Substitutions in an antibody Fv directed at an FMN-binding protein

A methionine, the second of an adjacent pair, lay on a helical stretch of the target, an FMN-binding protein from Brenneria rubrifaciens. Its flexible, oily side chain was set among small and acidic neighbours. The binder was an antibody Fv, made of heavy and light variable domains. Every structure and binding outcome described here came from a predictive model, and none was measured.

Target sequence: MKKLIPAMLTALTLSFSLSAHSSATAPYKDGTYTGKGQGKEGEIEVSVSIKDGQIVNAEVVKHEDTEALMMGVVDNVVPELIEKQDINDVDAVTGATMSSDGVINAIKQALEQAKN

Starting binder: VH: DVQLQESGPSLVKPSQTLSLTCSVTGDPLILISLSWIRKFPGNRLEYMGYVNYNGSASYNPSLKSRISITRDTSKNQYYLDLNSVTTEDTATYYCANSLGQYWGQGTLVTVSA VL: DIVLTQSPATLSVTPGNSVSLSCRASQSIDQNFHWYQQKSHESPRLLIKFDLIQLSGIPSRFSGSGSGTDFTLSINSVETEDFGMYFCQQINTSPFTFGGGTKLEIK

Co-folded model of the target and the binder:
Amino acid sequence: MKKLIPAMLTALTLSFSLSAHSSATAPYKDGTYTGKGQGKEGEIEVSVSIKDGQIVNAEVVKHEDTEALMMGVVDNVVPELIEKQDINDVDAVTGATMSSDGVINAIKQALEQAKN
Amino acid sequence: DVQLQESGPSLVKPSQTLSLTCSVTGDPLILISLSWIRKFPGNRLEYMGYVNYNGSASYNPSLKSRISITRDTSKNQYYLDLNSVTTEDTATYYCANSLGQYWGQGTLVTVSA
Amino acid sequence: DIVLTQSPATLSVTPGNSVSLSCRASQSIDQNFHWYQQKSHESPRLLIKFDLIQLSGIPSRFSGSGSGTDFTLSINSVETEDFGMYFCQQINTSPFTFGGGTKLEIK
């Protein structure tokens, strides 16, 4: 949602406990979901966090690829995912490497579990 | 947009610990991997280390006995501690995301008696 | 540590001419490196990231080439805004070291 909720009284608008924000149209259920994909050197496992119907983080929790390569992939993919909120909109150039494909596919698997 | 900003002392005495904070703001919040880099007089850049997406850190071996990089995800803050400083540690200190797309403005730290 | 050697240390050029900046790694880093520009009193600006990917918003006159140990940043038809320091950084193996820089200055 656009502006932060005013702390004083508008806490009541959020206390509708409705999952706040457009739960009927939100693409994802709040929670933490894991997914797996195949990287360059082995399996990659990702944890995706959804809050208020939006993707707020994704972390690689397990991988066999080199740390430097994985760091470059994660730092490119995750910020773009959080900005765009749709894994399919993540820059195709950044997804061209084998490690990028593994991370992206793991995120896709996690998001399938989060769908409403 | 993401913004990074370094804060901390501009003057530190030899043998003390230099402690800096990098505050990350913007929407969306990015708490993935964060690096500390310093620029010495004479335009030489030194990569100091990072803390990655799972909280583990890696340090330049030249600094490994003196350096600690940590984070507080609840505050979107990242920290650099450099122990036992000397005048050779005088530099402009930057935080940056590990892809180098976002950099803080840099903060000059002078180590002097 | 992987050492990056940039050459030349200083490159003087008349605006409108093209230049190439060199970065050589002490061991193979594939294409796991970045190019940065840093002007006086500014933070580094990423120009080219790993796999020779040019960042959005960077003028098309900047391009990267190379793989393994020898890398080149090319600037076609240098403009006055391009003067400043240029650094390469390898991201293949921690510590992610920088080159010594090339100063691009007006001739």

Residues were numbered sequentially along each chain, without an antibody numbering scheme. Binder residues are marked heavy or light, and all others belong to the target. Each design was built on the incumbent, the best design up to that point, and compared with it. The starting Fv had no reliably placed binding pose.

Design 1. Engineered into the starting Fv, heavy Leu99→Val left predicted binding about the same. The substitution shortened a hydrophobic side chain in CDR-H3, the third heavy-chain binding loop. Neither version settled on the target, so there were no dependable contacts to compare, and the start remained the incumbent.

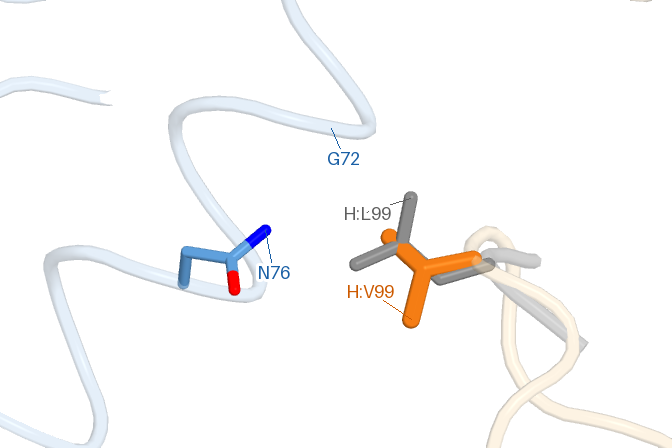
Heavy Leu99→Val near Gly72 and Asn76, with the old binder laid onto the new pose; in the close-ups the old side chain is gray, the new one orange and target residues blue. Only one of the repeated predictions is pictured each time, with dashes for its possible hydrogen bonds; the description keeps to bonds found in a majority of the models.

Design 2. With heavy Tyr50→Gln in CDR-H2 and light Lys49→Arg in the framework, modelled engagement of the target waned. One substitution removed an aromatic ring, while the other kept a positive charge but changed its shape. The pose stayed uncertain, so contacts could not assign the loss to either. Both were dropped.

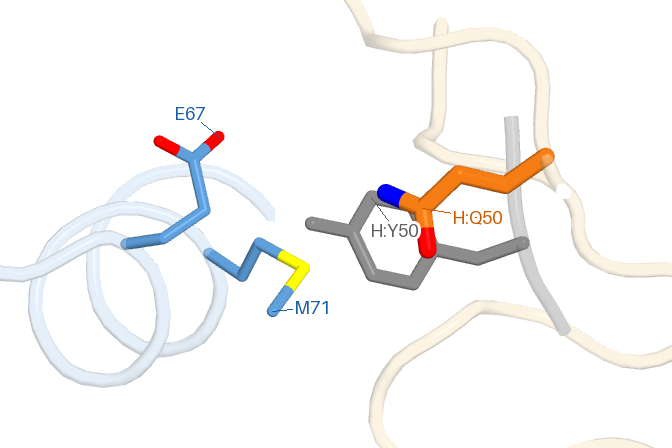
Heavy Tyr50→Gln, shown with Glu67 and Met71.

Design 3. As a result of heavy Ile32→Ala, predicted affinity decreased. Alanine stripped most of the hydrophobic bulk from this CDR-H1 position. That bulk may have served the interface or the loop itself, but without a trustworthy pose the cause remained open. Isoleucine stayed.

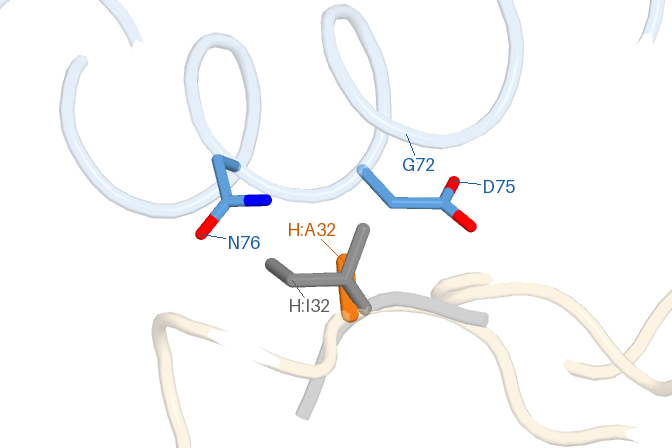
Heavy Ile32→Ala near Gly72, Asp75 and Asn76, with the old binder laid onto the new pose.

Design 4. After heavy Leu99→Tyr, computed binding moved neither appreciably up nor down, and the Fv still lacked a definite placement. This CDR-H3 position had now taken both a smaller side chain and a larger aromatic one with little effect, suggesting that its size was not the limiting feature at this stage. Leucine was retained.

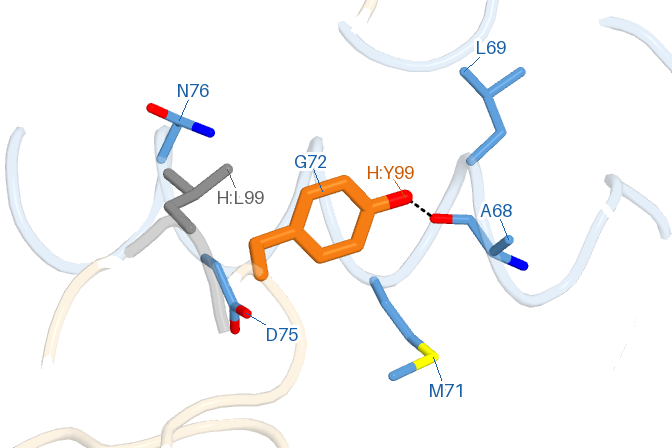
Heavy Leu99→Tyr among target residues including Met71, Gly72 and Asp75.

Design 5. With heavy Ser33→Arg and heavy Tyr53→Lys in place, the binder was predicted to underperform the incumbent. Long, positively charged side chains replaced a small hydroxyl in CDR-H1 and a ring in CDR-H2. Such residues can pair with acidic groups, but they need room and are costly to bury. No credible pose emerged to explain the result, and neither was kept.

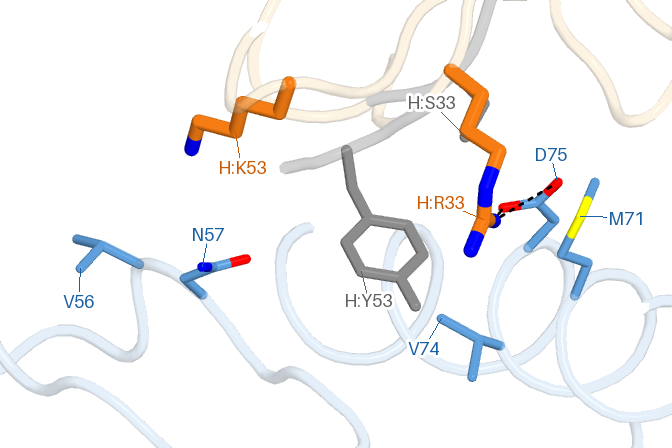
Heavy Ser33→Arg and Tyr53→Lys with target residues including Met71, Val74 and Asp75, the old binder laid onto the new pose.

Design 6. In the light Ile53→Val variant, predicted recognition of the target was better, and the design became the incumbent. A credible pose appeared for the first time, with light Val53 in CDR-L2 brushing the target loop at Thr94 and Gly95. Losing one methyl group may have let the binder approach that loop more easily, although so faint a contact could not fully explain the gain.

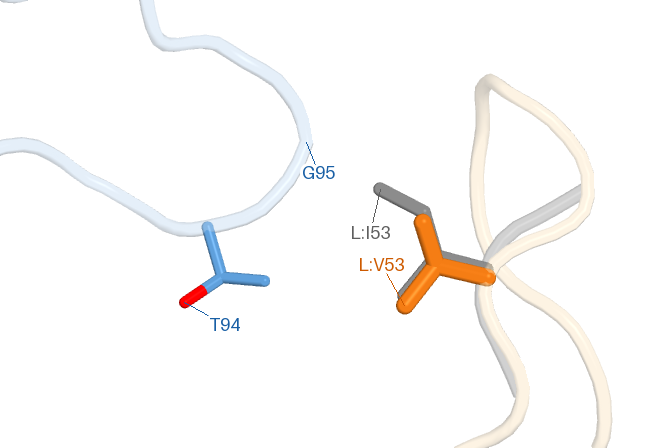
Light Ile53→Val beside Thr94 and Gly95, with the old binder laid onto the new pose.

Design 7. Introduced into the new incumbent, heavy Ile32→Leu loosened predicted binding and was set aside. Isoleucine had packed against Asp75, whereas leucine only grazed it. Heavy Ser33 also lost a hydrogen bond to Asp75, heavy Asn52 its packing on Met71, and light Lys49 its hydrogen bond to the Thr94 backbone. In this setting, moving the side chain's branch point apparently disturbed the fit of both chains.

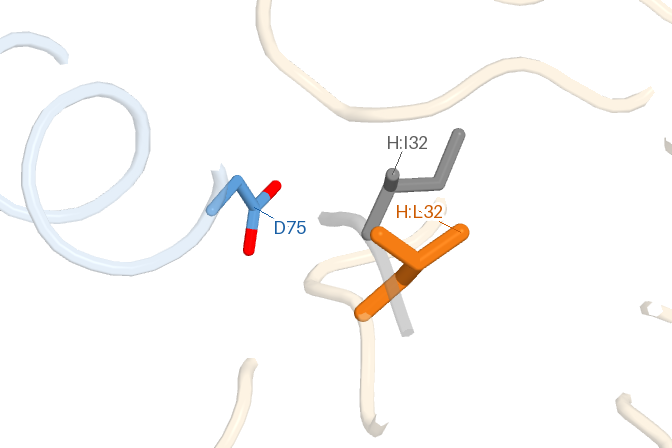
Heavy Ile32→Leu next to Asp75.

Design 8. With heavy Tyr50→Leu, modelled engagement fell sharply, and the incumbent stood. The CDR-H2 tyrosine had rested against Met71, and with leucine there the model could no longer place the Fv reliably. Aromatic rings pack well against methionine's polarizable sulfur and flanking carbons. Together with the earlier glutamine variant, this suggested a need for the broad ring that hydrophobicity alone did not meet.

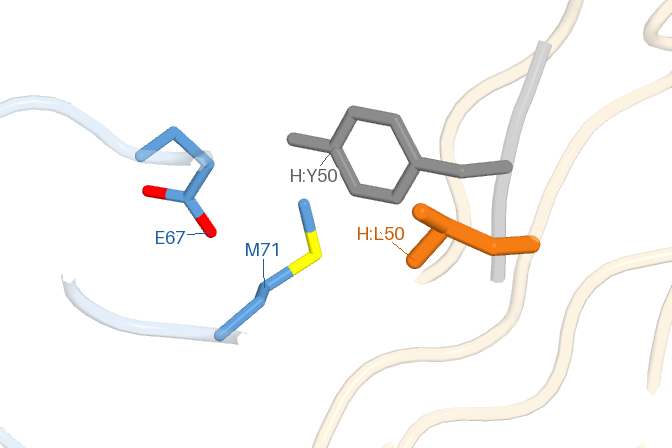
Heavy Tyr50→Leu, shown with Glu67 and Met71.

Design 9. Following heavy Asn52→Ala and light Asn32→Arg, predicted affinity dropped, and both were discarded. Heavy Ala52 still packed on Met71. In CDR-L1, the arginine kept asparagine's hydrogen bond and packing with Thr66 and added a salt bridge to Glu41, but it also came close to the positive Lys40. Repulsion may have offset the new bridge, though the heavy-chain substitution could equally have been responsible.

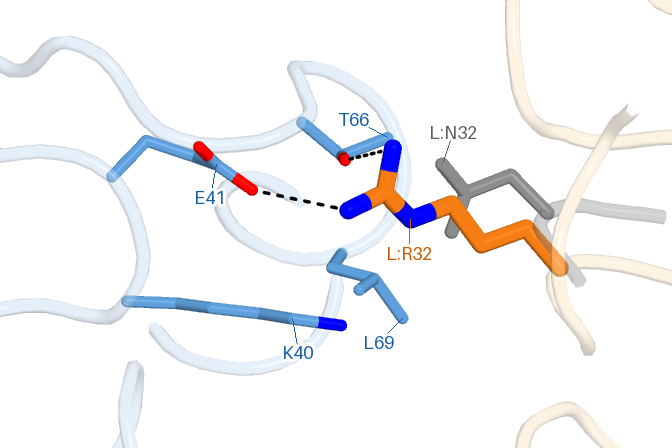
Light Asn32→Arg with Lys40, Glu41, Thr66 and Leu69.

Design 10. Per the model, heavy Gln101→Glu moved binding upward, making this design the incumbent. The CDR-H3 glutamine had made no consistent contact with the target, and glutamate just reached Asn76. Because the two side chains are nearly the same size, the added negative charge was the likely difference, but this marginal contact did not reveal how it helped.

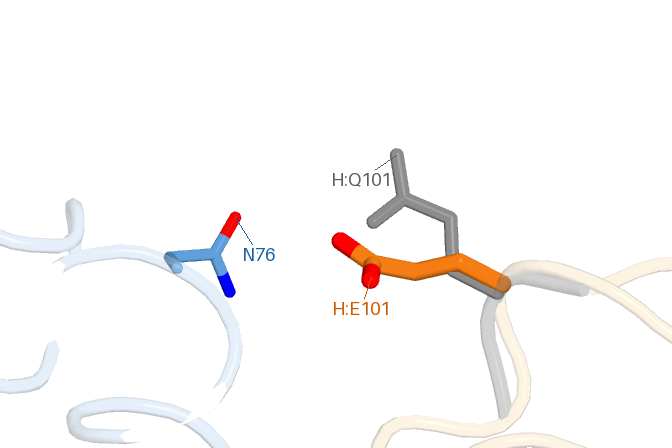
Heavy Gln101→Glu near Asn76, with the old binder laid onto the new pose.

Design 11. Carrying heavy Ser33→Glu and heavy Gly55→Ala, the binder was predicted to fall far short of the incumbent, and it lost its defined pose. Heavy Ser33 had packed on Met71 and hydrogen-bonded to Asp75 through both backbone and side chain. A larger, negative residue would plausibly crowd that spot and repel the aspartate. Heavy Gly55 had no lasting target contact, but alanine could have strained CDR-H2, so the blame was not isolated. Neither was kept.

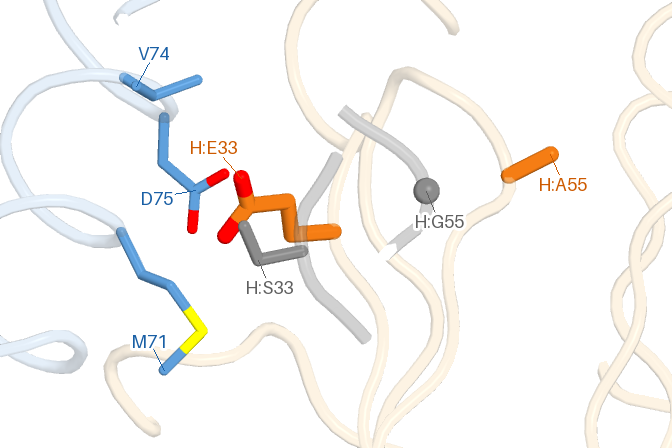
Heavy Ser33→Glu and Gly55→Ala, shown with Met71, Val74 and Asp75.

Design 12. In the light Gln31→Asn variant, predicted recognition was essentially intact. Neither amide made a persistent target contact from CDR-L1 in this pose, which probably explained why shortening the side chain by one methylene mattered so little. The incumbent kept its glutamine.

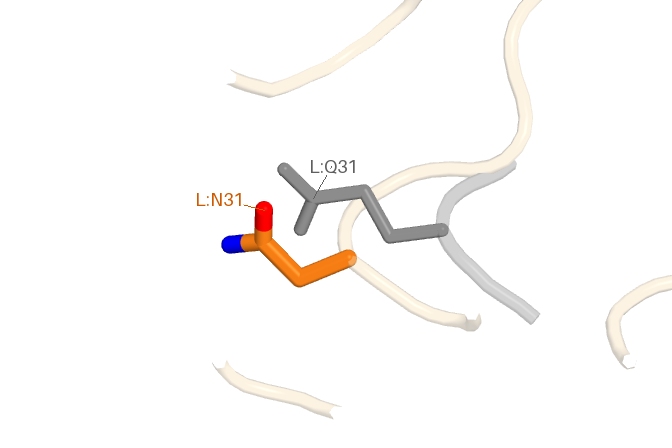
Light Gln31→Asn, with no target residue close enough to be drawn.

Design 13. Engineered together into CDR-L3, light Ile91→Ser and light Asn92→Glu tightened predicted binding, and both were carried forward. Serine only skimmed Ala68, where isoleucine had packed, and glutamate touched Thr66 as lightly as asparagine had. The pose shifted, however. Light Asp30 gained a salt bridge to Lys40, despite nearing the like-charged Glu41, and light Gln31 came to pack on Lys40. Heavy Ile32 gave up its packing on Asp75, as did light Phe96 on Ala68. The benefit seemed to come from reseating CDR-L1, and neither substitution could be credited alone.

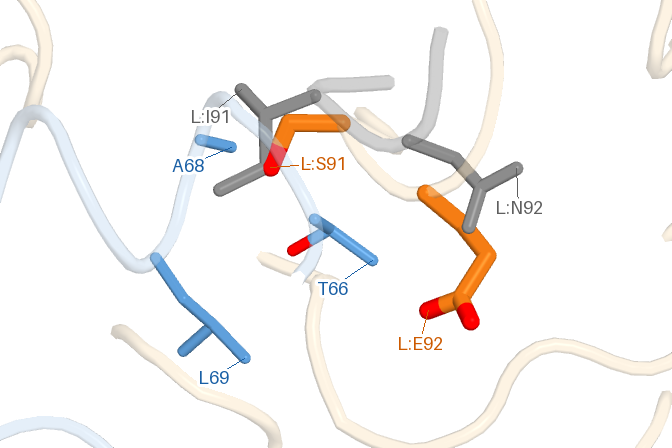
Light Ile91→Ser and Asn92→Glu near Thr66, Ala68 and Leu69.

Design 14. When light Gln31→Asn was tried on this new incumbent, modelled engagement weakened. Glutamine by now packed on Lys40 and Leu69 and hydrogen-bonded to the Gly95 backbone. Asparagine kept that bond and added one to Lys40, but it lost the packing, and the pose shifted. The extra methylene, dispensable earlier, evidently mattered once the residue lay against the target. Glutamine was retained.

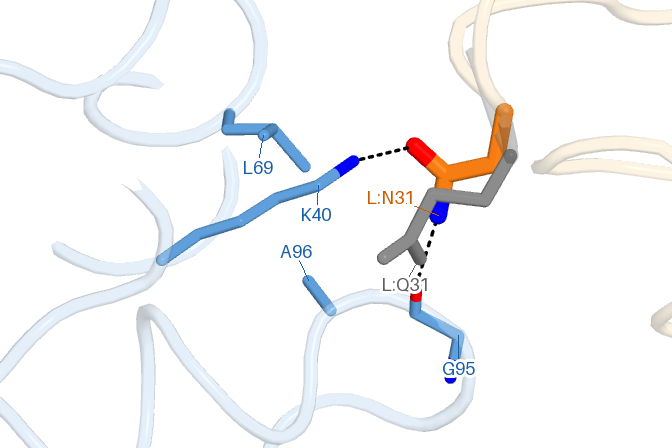
Light Gln31→Asn with Lys40, Leu69, Gly95 and Ala96.

Design 15. As a result of light Gln31→Asn combined with light Asn32→Ile, predicted affinity declined, and the pair was rejected. Light Asn31 bonded to Lys40 but lacked glutamine's packing and its link to Gly95. Light Ile32 traded a hydrogen bond to Thr66 for packing on Thr66 and Leu69. In the altered pose, light Phe96 regained Ala68 and light Asp30 moved clear of Glu41. These gains apparently did not cover the losses, though isoleucine's own effect remained unknown.

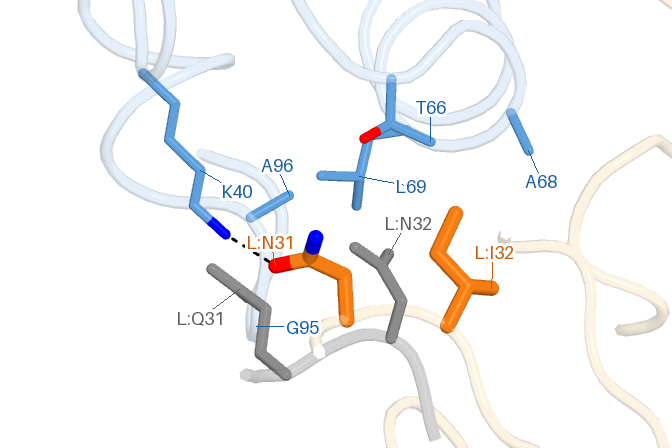
Light Gln31→Asn and Asn32→Ile among target residues including Lys40, Thr66, Leu69 and Gly95.

Design 16. After light Phe50→His, computed binding moved steeply downward, and no dependable pose remained. The CDR-L2 phenylalanine had lain against Leu69, Gly95 and Ala96, a largely nonpolar patch where the target's helix met a loop. Histidine's smaller, more polar ring probably covered it poorly and cost more to remove from water. Phenylalanine stayed.

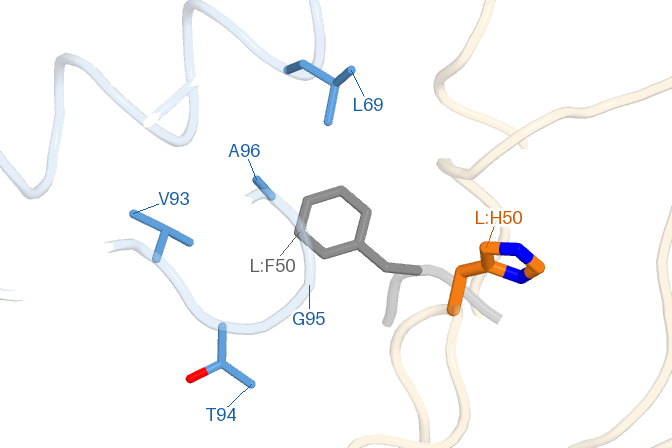
Light Phe50→His with Leu69 and Val93 through Ala96, the variant laid onto the earlier design's pose.

Design 17. With heavy Ile32→Leu and heavy Ser98→Gly in place, the binder was predicted to trail the incumbent by a wide margin, and neither was adopted. The pose shifted, yet leucine merely brushed Asp75, just as isoleucine had. In CDR-H3, serine had packed on Met71 and hydrogen-bonded to Asp75, while glycine scarcely reached either. Losing that small hydroxyl-bearing side chain was the likelier cause, although it was not tested alone.

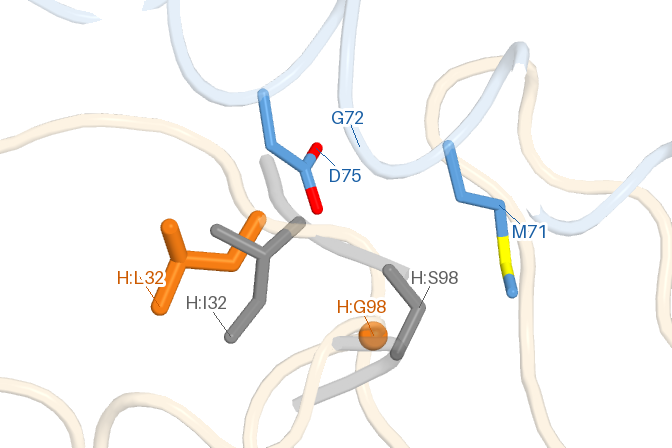
Heavy Ile32→Leu and Ser98→Gly with Met71, Gly72 and Asp75.

Design 18. In the variant with heavy Ile32→Leu and light Phe96→Tyr, predicted recognition improved, and both were kept. The pose shifted, and heavy Leu32 packed on Val74, Asp75 and Pro79, where isoleucine had only grazed Asp75. Light Tyr96 in CDR-L3 added a faint contact with Glu67 to phenylalanine's equally faint ones with Ala68 and Met71. Since leucine had featured in two poorer designs, its fit seemed to depend on the surrounding residues and pose. Neither substitution was isolated on this background.

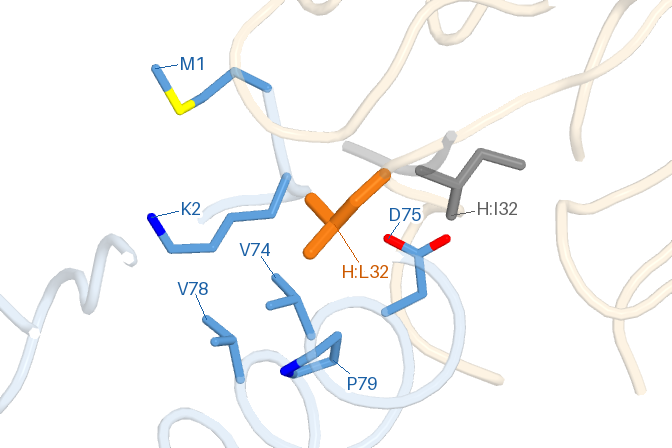
Heavy Ile32→Leu with target residues including Val74, Asp75, Val78 and Pro79.

Design 18 was the best overall. It carried heavy Ile32→Leu and Gln101→Glu, with light Ile53→Val, Ile91→Ser, Asn92→Glu and Phe96→Tyr. Its predicted binding was far better than that of the start, although the modelled interface earned only moderate confidence.

Final binder: VH: DVQLQESGPSLVKPSQTLSLTCSVTGDPLILLSLSWIRKFPGNRLEYMGYVNYNGSASYNPSLKSRISITRDTSKNQYYLDLNSVTTEDTATYYCANSLGEYWGQGTLVTVSA VL: DIVLTQSPATLSVTPGNSVSLSCRASQSIDQNFHWYQQKSHESPRLLIKFDLVQLSGIPSRFSGSGSGTDFTLSINSVETEDFGMYFCQQSETSPYTFGGGTKLEIK

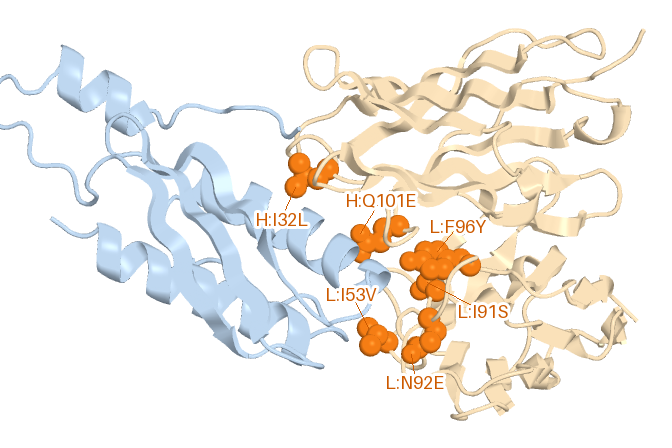
The whole final complex, with the target pale blue, the binder pale orange and side chains that differ from the start shown as orange spheres.

The predictions favored a heavy chain that enclosed Met71 and offered hydrogen bonds to Asp75. Heavy Tyr50 and Tyr53 supplied rings against the methionine, and heavy Asn52 joined them while bonding to Glu67. Small hydroxyl-bearing residues, heavy Ser33 and Ser98, served both Met71 and Asp75. Along the same helix, hydrophobic side chains covered Val74 and Pro79 (heavy Leu32, with heavy Leu29 on the proline) and Gly72 (heavy Leu99).

In the light chain, the predictions favored a nonpolar ring, light Phe50, over Leu69, Gly95 and Ala96, with the compact light Val53 against Thr94. Light Gln31 provided an amide long enough to pack on Lys40 and Leu69 while bonding to the Gly95 backbone. Light Asp30 paired with Lys40, and light Asn32 bonded to Thr66.

The clearest things to avoid were leucine at heavy 50, histidine at light 50 and a shorter amide at light 31 once it touched the target. Paired substitutions also argued, less directly, against large charged residues at heavy 33 and glycine at heavy 98. Charges near Lys40 and Glu41 called for care, since a side chain attracted to one could be repelled by the other.